Designing a nanobody against a restriction endonuclease S subunit

A phenylalanine on one of the target's helices lies within reach of all three CDR loops of the starting nanobody, and of its framework too. The target is a bacterial restriction endonuclease subunit S, possibly just one domain of it. The structures and binding effects described here are all computed, and none has been measured.

Target sequence: GEIGELTSSKRIYLSDYVDDGIPFYRGKEISELKQKIQPKDILYISSQLYNEYKIRYGVPEINDILITAVGTLGNILVIKNKEPFYFKDGNLIWFKNIIFDSNFVAYLLEINKKGIELSAIGSSQKALTMVELKKLSFQFPSIAEQNKIASFLLLVDER

Starting nanobody: EVQLVESGGGLVQPGGSLRLSCAASGRTSSTIAVGWYRQAPGKGRELVAGIIVIGDRIGYADSVKGRFTISRDNAKNTLYLQMNSLRPEDTAVYYCAFIRLGTVGGSFSLDDYWGQGTLVTVSS

In silico complex, binder last:
Amino acid sequence: GEIGELTSSKRIYLSDYVDDGIPFYRGKEISELKQKIQPKDILYISSQLYNEYKIRYGVPEINDILITAVGTLGNILVIKNKEPFYFKDGNLIWFKNIIFDSNFVAYLLEINKKGIELSAIGSSQKALTMVELKKLSFQFPSIAEQNKIASFLLLVDER
Amino acid sequence: EVQLVESGGGLVQPGGSLRLSCAASGRTSSTIAVGWYRQAPGKGRELVAGIIVIGDRIGYADSVKGRFTISRDNAKNTLYLQMNSLRPEDTAVYYCAFIRLGTVGGSFSLDDYWGQGTLVTVSS
């Protein structure tokens, strides 16, 4: 079954940018965050716009995954802090409402990243598609297999 | 494929310490979780300490927190359990377990491997 939902952000227009506010990340910033490099010269949107989109559509949350989808096959970032941000549509895939351990899901995505590149769009363009990522999500272990690590997951969740 | 051999068990007085070792051999690549289970007489097997390899996340059962420490030495392919301040209720057969990521028919599988166990007796 599906482990979560693959989607994208809602579009933000040039007129929506402000000088200071909620960070607005593009693929560049997501790649930098994956490499633990602090992004510079970032864009912002207003807190009012961010809160409107949060209510209407949802925003990125802890344990969601962002995947850069254009050019070089994707940097896969698990969101680990509560700092609010929004992100550019088109070049980023948003994996949300994940019903398994997100670090493990990201690991499985990394393992199959090469296979996704070779099969996703033929030989002429290196991009991840939602169709190819969805195929990968059906390769995840069955519930019976997941039970083998369930005790470990509970132990590390500090319950 | 993976063979696990536990050692370090024995008889110890309450308040004492023991260090268990689990030597792994064979195909240990793609290990995603490692841990120590114990089984007391007449009881089920319970996970007392574990490592999820991805992100190096460590957890302990409440009954052993602050007394037991799990660690591993990747160069020696060995998992350890340091057990301090031992109590009679810690008496059990201790098993190490490794879980490897594999594939069956194009889907991921989780293959678990177990040692034969080492007995720890805590008694005055």
């Amino acid at each position: 079954g599906e482990i979560g939902e693959l989607t994208s952000s809602k579009r933000i227009y040039l007129s929506d940018y402000v000088d200071d506010g909620i960070p607005f990340y593009r693929g560049k910033e997501i790649s930098e965050l994956k490499q633990k490099i602090q992004p510079k010269d970032i864009l912002y949107i207003s807190s009012q716009l961010y809160n409107e989109y949060k209510i209407r559509y949802g925003v990125p949350e802890i344990n969601d995954i962002l995947i850069t989808a254009v050019g070089t096959l994707g940097n896969i970032l698990v969101i680990k802090n509560k700092e609010p941000f929004y992100f550019k549509d088109g070049n980023l895939i948003w994996f949300k409402n994940i019903i398994f351990d997100s670090n493990f899901v990201a690991y499985l995505l990394e393992i199959n990243k090469k296979g996704i590149e070779l099969s996703a769009i033929g030989s002429s363009q290196k991009a991840l598609t939602m169709v190819e990522l969805k195929k990968l999500s059906f390769q995840f272990p069955s519930i019976a297999e997941q039970n083998k690590i369930a005790s470990f997951l509970l132990l590390v969740d500090e319950r | 494929e993976v063979q696990l051999v536990e050692s370090g068990g024995g008889l110890v007085q309450p308040g004492g310490s023991l260090r268990l070792s689990c030597a792994a051999s064979g195909r240990t690549s793609s290990t995603i979780a490692v841990g120590w289970y114990r089984q007391a007489p007449g009881k089920g097997r319970e996970l007392v300490a574990g490592i999820i390899v991805i992100g190096d996340r460590i957890g302990y059962a409440d009954s052993v927190k602050g007394r037991f420490t799990i660690s591993r030495d990747n160069a020696k392919n060995t998992l350890y359990l340091q057990m301090n301040s031992l109590r009679p209720e810690d008496t059990a057969v201790y098993y190490c377990a490794f879980i490897r990521l594999g594939t069956v028919g194009g889907s991921f599988s989780l293959d678990d491997y177990w040692g034969q166990g080492t007995l720890v007796t805590v008694s005055s």

Numbering runs sequentially along each chain, with no antibody scheme. That phenylalanine is the target's Phe152, part of a largely hydrophobic helical face that includes Phe104, Tyr107, Ile149, Leu153 and Val156, with Asp101, Glu145 and Lys148 supplying charge. Each round makes substitutions in the template, meaning the best nanobody so far, and is judged against it.

Round 1. The opening variant is p.Thr31Ile + p.Ile51Phe + p.Ile54Pro. In CDR1, Thr31 has no steady partner; in CDR2, Ile51 grazes the target's Phe152 and Ile54 rests on its Tyr107. Predicted affinity increases, and this becomes the template. Pro54 keeps Tyr107 and adds the target's Asn103 and Phe104, while positions 31 and 51 gain nothing and the binder's Leu110 stops leaning on Glu145. Proline's compact ring may suit this aromatic patch, though the three substitutions cannot be credited separately.

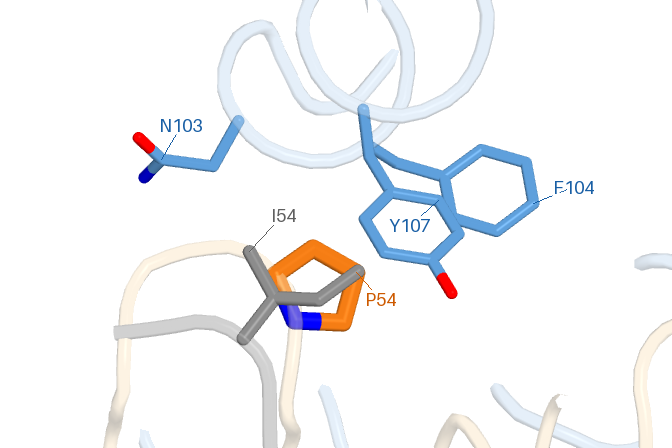
The p.Ile54Pro substitution beside the target's Asn103, Phe104 and Tyr107, with the old side chain in gray, the new one in orange and target residues in blue. Throughout, dashed lines are the polar contacts of just the one model drawn; the description keeps to bonds found in a majority of the models.

Round 2. Next comes p.Ala33Tyr + p.Gly35Met + p.Phe51Ile. Ala33 of CDR1 sits against the target's Phe152, which Gly35 and Phe51 only brush. Computed binding goes down sharply, and the template stays. The variant has no reliable docked position from which to read contacts. Since Ile51 merely restores the starting residue, the likelier trouble is two large side chains crowding the space that Phe152 occupies.

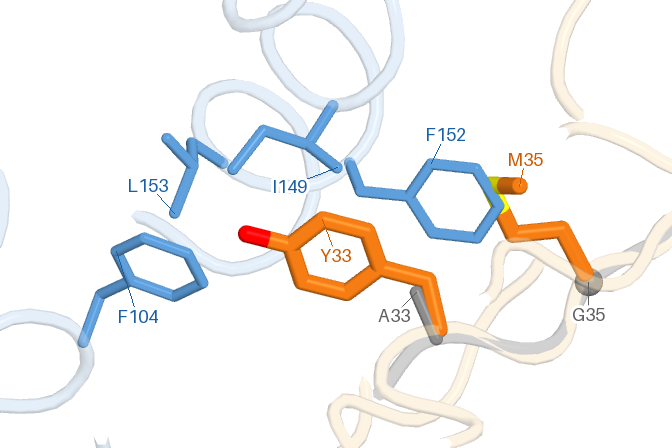
The p.Ala33Tyr + p.Gly35Met substitutions, overlaid on the template's pose, near the target's Phe104, Ile149, Phe152 and Leu153.

Round 3. In CDR2, p.Ile52Tyr replaces a side chain lying across the target's Phe152, Leu153 and Val156. This is predicted to strengthen binding and is carried forward. Tyr52 trades Phe152 for Ile149, keeps the other two, and hydrogen-bonds to the target's Asp101. A broad ring plausibly covers this hydrophobic surface well, and the hydroxyl may also contribute.

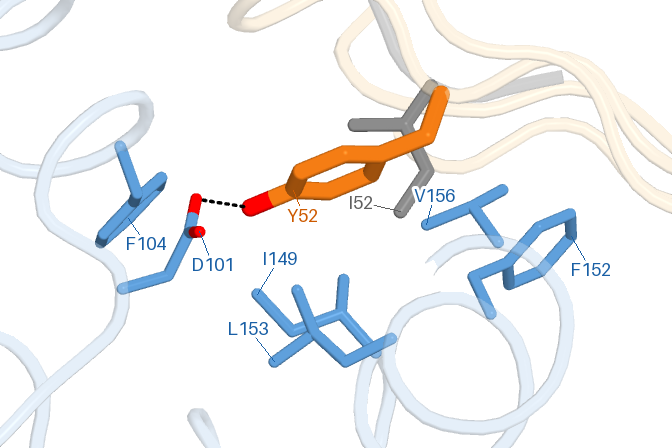
The p.Ile52Tyr substitution among the target's Asp101, Ile149, Phe152, Leu153 and Val156.

Round 4. The variant p.Gly50Val + p.Tyr52Asn + p.Gly55Glu stays within CDR2. Gly50 skims the target's Phe152, Leu155 and Val156, Tyr52 holds the contacts just described, and Gly55 lightly meets Asn103. The result is a large predicted loss, and the variant is dropped. It settles into no dependable binding mode. Small, polar asparagine probably covers the hydrophobic patch poorly, though either glycine replacement could share the blame.

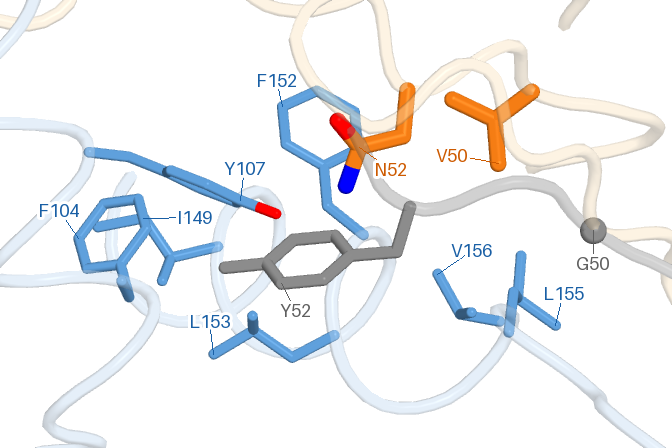
The p.Gly50Val + p.Tyr52Asn substitutions with the target's Ile149, Phe152, Leu153, Leu155 and Val156.

Round 5. With p.Val104Arg, the change falls on a CDR3 residue that has no lasting target contact. Predicted affinity is about the same, so the template is retained. Arg104 forms a salt bridge with the target's Glu145 but also comes close to its Lys148, and the binder's Phe108 picks up Leu136. Attraction and repulsion may roughly cancel, and exposed salt bridges often contribute little anyway.

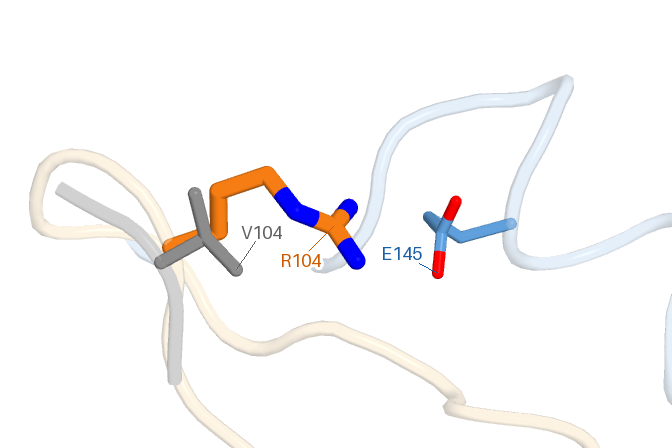
The p.Val104Arg substitution and the target's Glu145.

Round 6. This round tests p.Gly55Tyr + p.Gly59Arg + p.Leu110Ile. The CDR2 glycines have only glancing contacts, Gly55 with the target's Asn103 and Gly59 with Leu155 and Val156. Leu110 of CDR3 nestles against the target's Phe104, Glu145 and Ile149, and its backbone hydrogen-bonds to Glu145 and Lys148. The set is predicted to impair binding severely and is discarded. No trustworthy complex emerges. Branching next to the backbone might unseat position 110, or the bulky newcomers might distort CDR2.

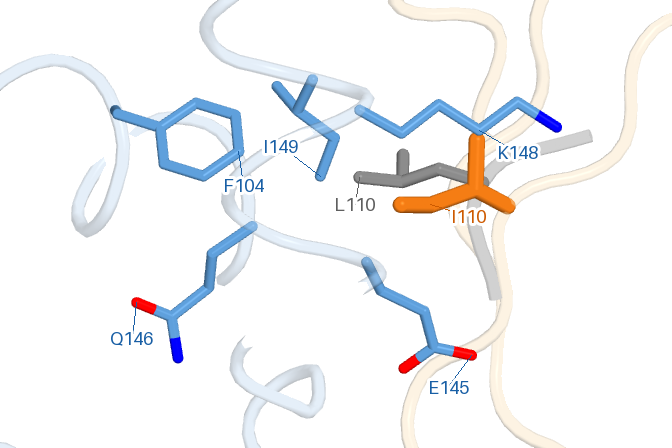
The p.Leu110Ile substitution near the target's Phe104, Glu145, Lys148 and Ile149.

Round 7. In CDR1, p.Val34Trp enlarges a residue that just grazes the target's Phe152. Computed binding goes up, giving a new template. Trp34 touches the target no more than valine did, but the backbone of the binder's Ile31 now hydrogen-bonds to the target's Tyr107. The benefit is probably indirect, with tryptophan adjusting how CDR1 sits.

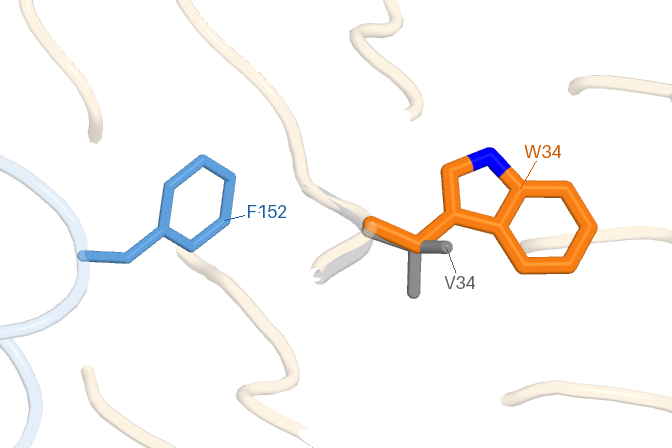
The p.Val34Trp substitution and the target's Phe152.

Round 8. The single substitution p.Pro54Leu alters the CDR2 residue touching the target's Asn103, Phe104 and Tyr107. Predicted affinity decreases steeply, and proline stays. Leu54 keeps both aromatic partners but loses Asn103, and the nanobody shifts on the target. Its Ile31 gives up the bond to Tyr107, while its Tyr37 and Ile99 come off Phe152. Proline's shape and stiffness appear to help seat the binder in a way that hydrophobicity alone does not.

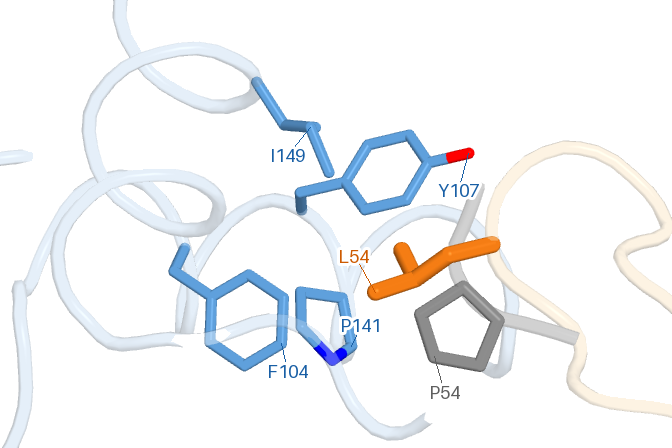
The p.Pro54Leu substitution, with the earlier binder overlaid on the new pose, near the target's Phe104 and Tyr107.

Round 9. In CDR3, p.Ile99Val shortens a side chain that meets the target's Ile149 and Phe152. Computed binding is essentially unchanged, and the template keeps isoleucine. Val99 reaches only Ile149, which the binder's Ile32 now touches too. That small rearrangement may make up for the missing carbon.

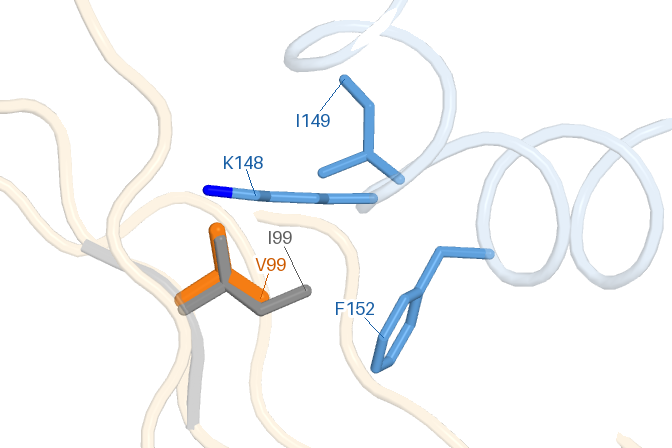
The p.Ile99Val substitution beside the target's Lys148, Ile149 and Phe152.

Round 10. The substitution p.Gly50Leu adds a side chain where CDR2 skims the target's Phe152, Leu155 and Val156. There is no clear predicted gain or loss, so glycine remains. Leu50 and the binder's Tyr52 both engage Phe152, its Val53 reaches Tyr107, and its Arg57 pairs with Asp157. However, framework residues Tyr37 and Leu47 lose Phe152, and Leu47 also loses Ser151. Leucine seems to fit by exchanging one set of contacts for another.

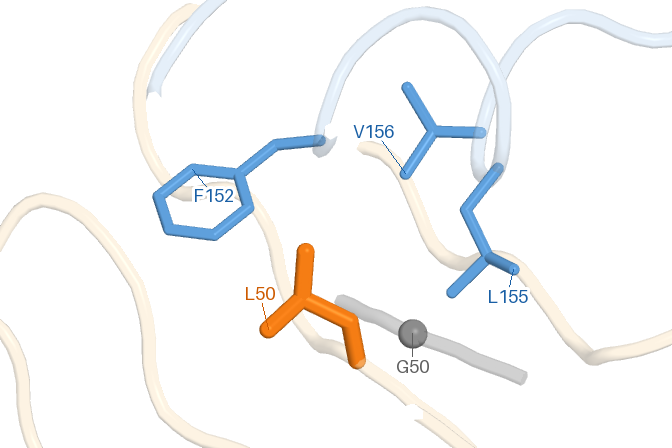
The p.Gly50Leu substitution facing the target's Phe152, Leu155 and Val156.

Round 11. CDR2 now receives p.Tyr52Glu + p.Arg57Phe + p.Gly59Ser. Tyr52 covers the target's Ile149, Leu153 and Val156 and bonds to Asp101. Arg57 makes a salt bridge with that same aspartate and touches Asn103 and Val156, while Gly59 brushes Leu155 and Val156. The combination is predicted to weaken binding greatly and is set aside. Its placement on the target is uncertain. Plausibly, glutamate brings a negative charge to a greasy patch near Asp101 just as the compensating arginine disappears.

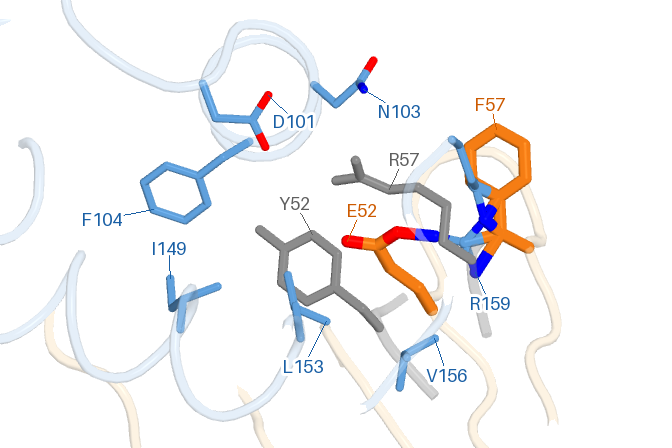
The p.Tyr52Glu + p.Arg57Phe substitutions with the target's Asp101, Asn103, Ile149, Leu153 and Val156.

Round 12. The variant p.Ser30Val + p.Tyr52Phe + p.Val104Arg spans all three loops. Ser30 only skirts the target's Tyr107, Tyr52 has its hydrophobic contacts and its bond to Asp101, and Val104 has no steady partner. The outcome is a predicted gain, and all three enter the template. Val30 lies against the target's Tyr107, Ile111 and Leu118; the binder's Val53 joins it on the first, and its Leu101 on the other two. Phe52 loses the hydrogen bond but adds Phe152, suggesting that the hydroxyl is dispensable. Arg104 makes no steady contact and was neutral in round 5, so wider hydrophobic coverage is the likelier explanation, though its source is not isolated.

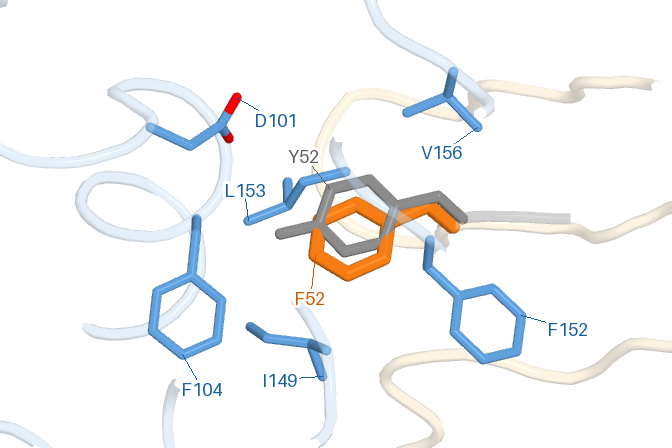
The p.Tyr52Phe substitution among the target's Asp101, Ile149, Phe152, Leu153 and Val156.

Round 13. In CDR2, p.Gly55Arg replaces a residue in faint contact with the target's Asn103. Predicted affinity decreases, and the template stands. Arg55 forms salt bridges with the target's Asp101 and Asp157 and touches Asn103 and Val156, but the binder's Arg57 loses Asp101 and Asn103. In CDR3, Gly106 gains a backbone hydrogen bond to the target's Gln139, while Ser107 loses its bond to the Phe138 backbone. The new arginine seems largely to displace the old one, and the loop may also miss glycine's flexibility.

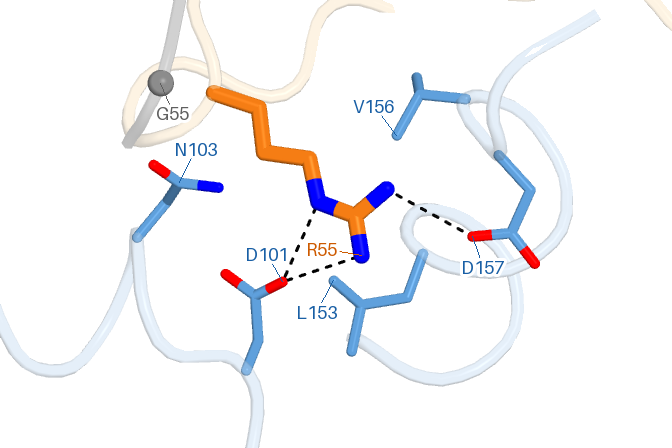
The p.Gly55Arg substitution near the target's Asp101, Asn103, Val156 and Asp157.

Round 14. Here the variant is p.Phe52Arg + p.Ile58Phe + p.Ser107Gln. In CDR2, Phe52 spans the target's Ile149, Phe152, Leu153 and Val156, and Ile58 grazes Val156. Ser107 of CDR3 touches the target's Gln139 and hydrogen-bonds to its Phe138 backbone. Computed binding goes down a long way, and none of the three is kept. Arg52 retains only Phe152 and Leu153, Phe58 just brushes Asp157 and Glu158, and Gln107 loses the hydrogen bond. The binder's Arg57 leaves Asp101, Asn103 and Val156 for the target's like-charged Arg159. A charge on the hydrophobic patch is a reasonable suspect, but not the only one.

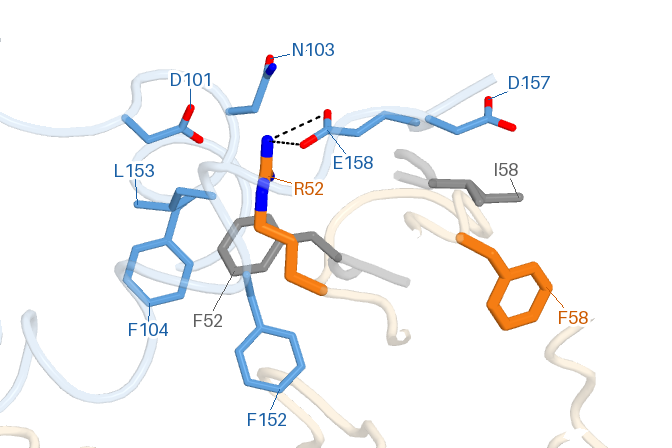
The p.Phe52Arg + p.Ile58Phe substitutions with the target's Asp101, Phe152, Leu153, Asp157 and Glu158.

Round 15. In CDR1, p.Ile31Arg changes a residue whose backbone hydrogen-bonds to the target's Tyr107. This is predicted to impair binding heavily, so isoleucine stays. No credible bound arrangement is found. The earlier contacts do not explain this, since arginine could in principle make the same backbone bond.

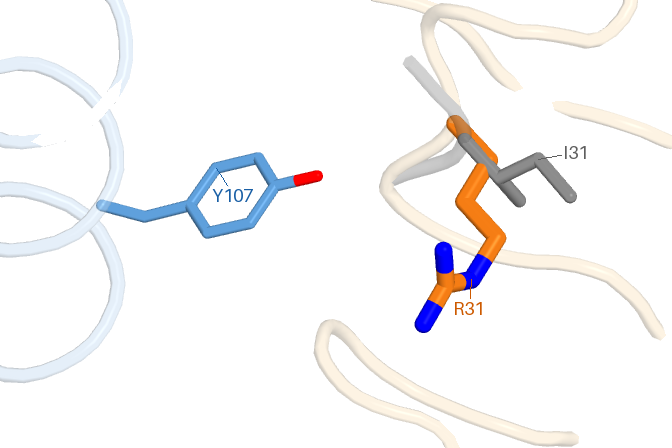
The p.Ile31Arg substitution, overlaid on the template's pose, beside the target's Tyr107.

The best design overall is the template from round 12. Relative to the start it carries p.Ser30Val + p.Thr31Ile + p.Val34Trp + p.Ile51Phe + p.Ile52Phe + p.Ile54Pro + p.Val104Arg. Its predicted binding is far stronger, and its interface is modelled with confidence.

Final nanobody: EVQLVESGGGLVQPGGSLRLSCAASGRTSVIIAWGWYRQAPGKGRELVAGFFVPGDRIGYADSVKGRFTISRDNAKNTLYLQMNSLRPEDTAVYYCAFIRLGTRGGSFSLDDYWGQGTLVTVSS

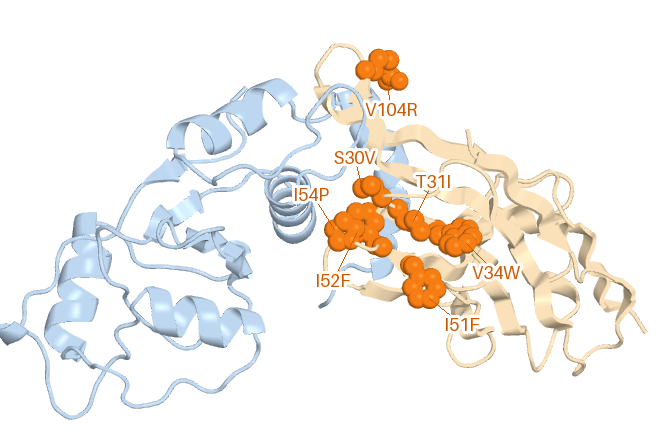
The final complex, with the target in pale blue, the binder in pale orange and side chains that differ from the start as orange spheres.

For this target, the predictions favor broad, closely fitted hydrophobic coverage. They favor an aromatic ring at binder position 52 over the target's Ile149, Leu153 and Val156, and proline at 54 against its Asn103, Phe104 and Tyr107. The target's Phe152 is cradled by the binder's Ala33, Tyr37, Leu47, Phe52 and Ile99, where valine also serves. In CDR1, the preferred design has a small hydrophobe at 30, isoleucine at 31 and a supporting tryptophan at 34.

In CDR3, the binder's Leu101, Phe108 and Leu110 extend the hydrophobic contact, with the last two also making backbone hydrogen bonds. Salt bridges join the binder's Arg57 to the target's Asp101, and its Asp112 to the target's Lys148.

The predictions argue against arginine at binder positions 31 and 55 and leucine at 54. Less firmly, because they were tried only in combinations, they argue against small polar or charged residues at 52 and added bulk at 33 and 35. Extra salt bridges bring no computed benefit here when they sit beside a like charge or displace an existing pair.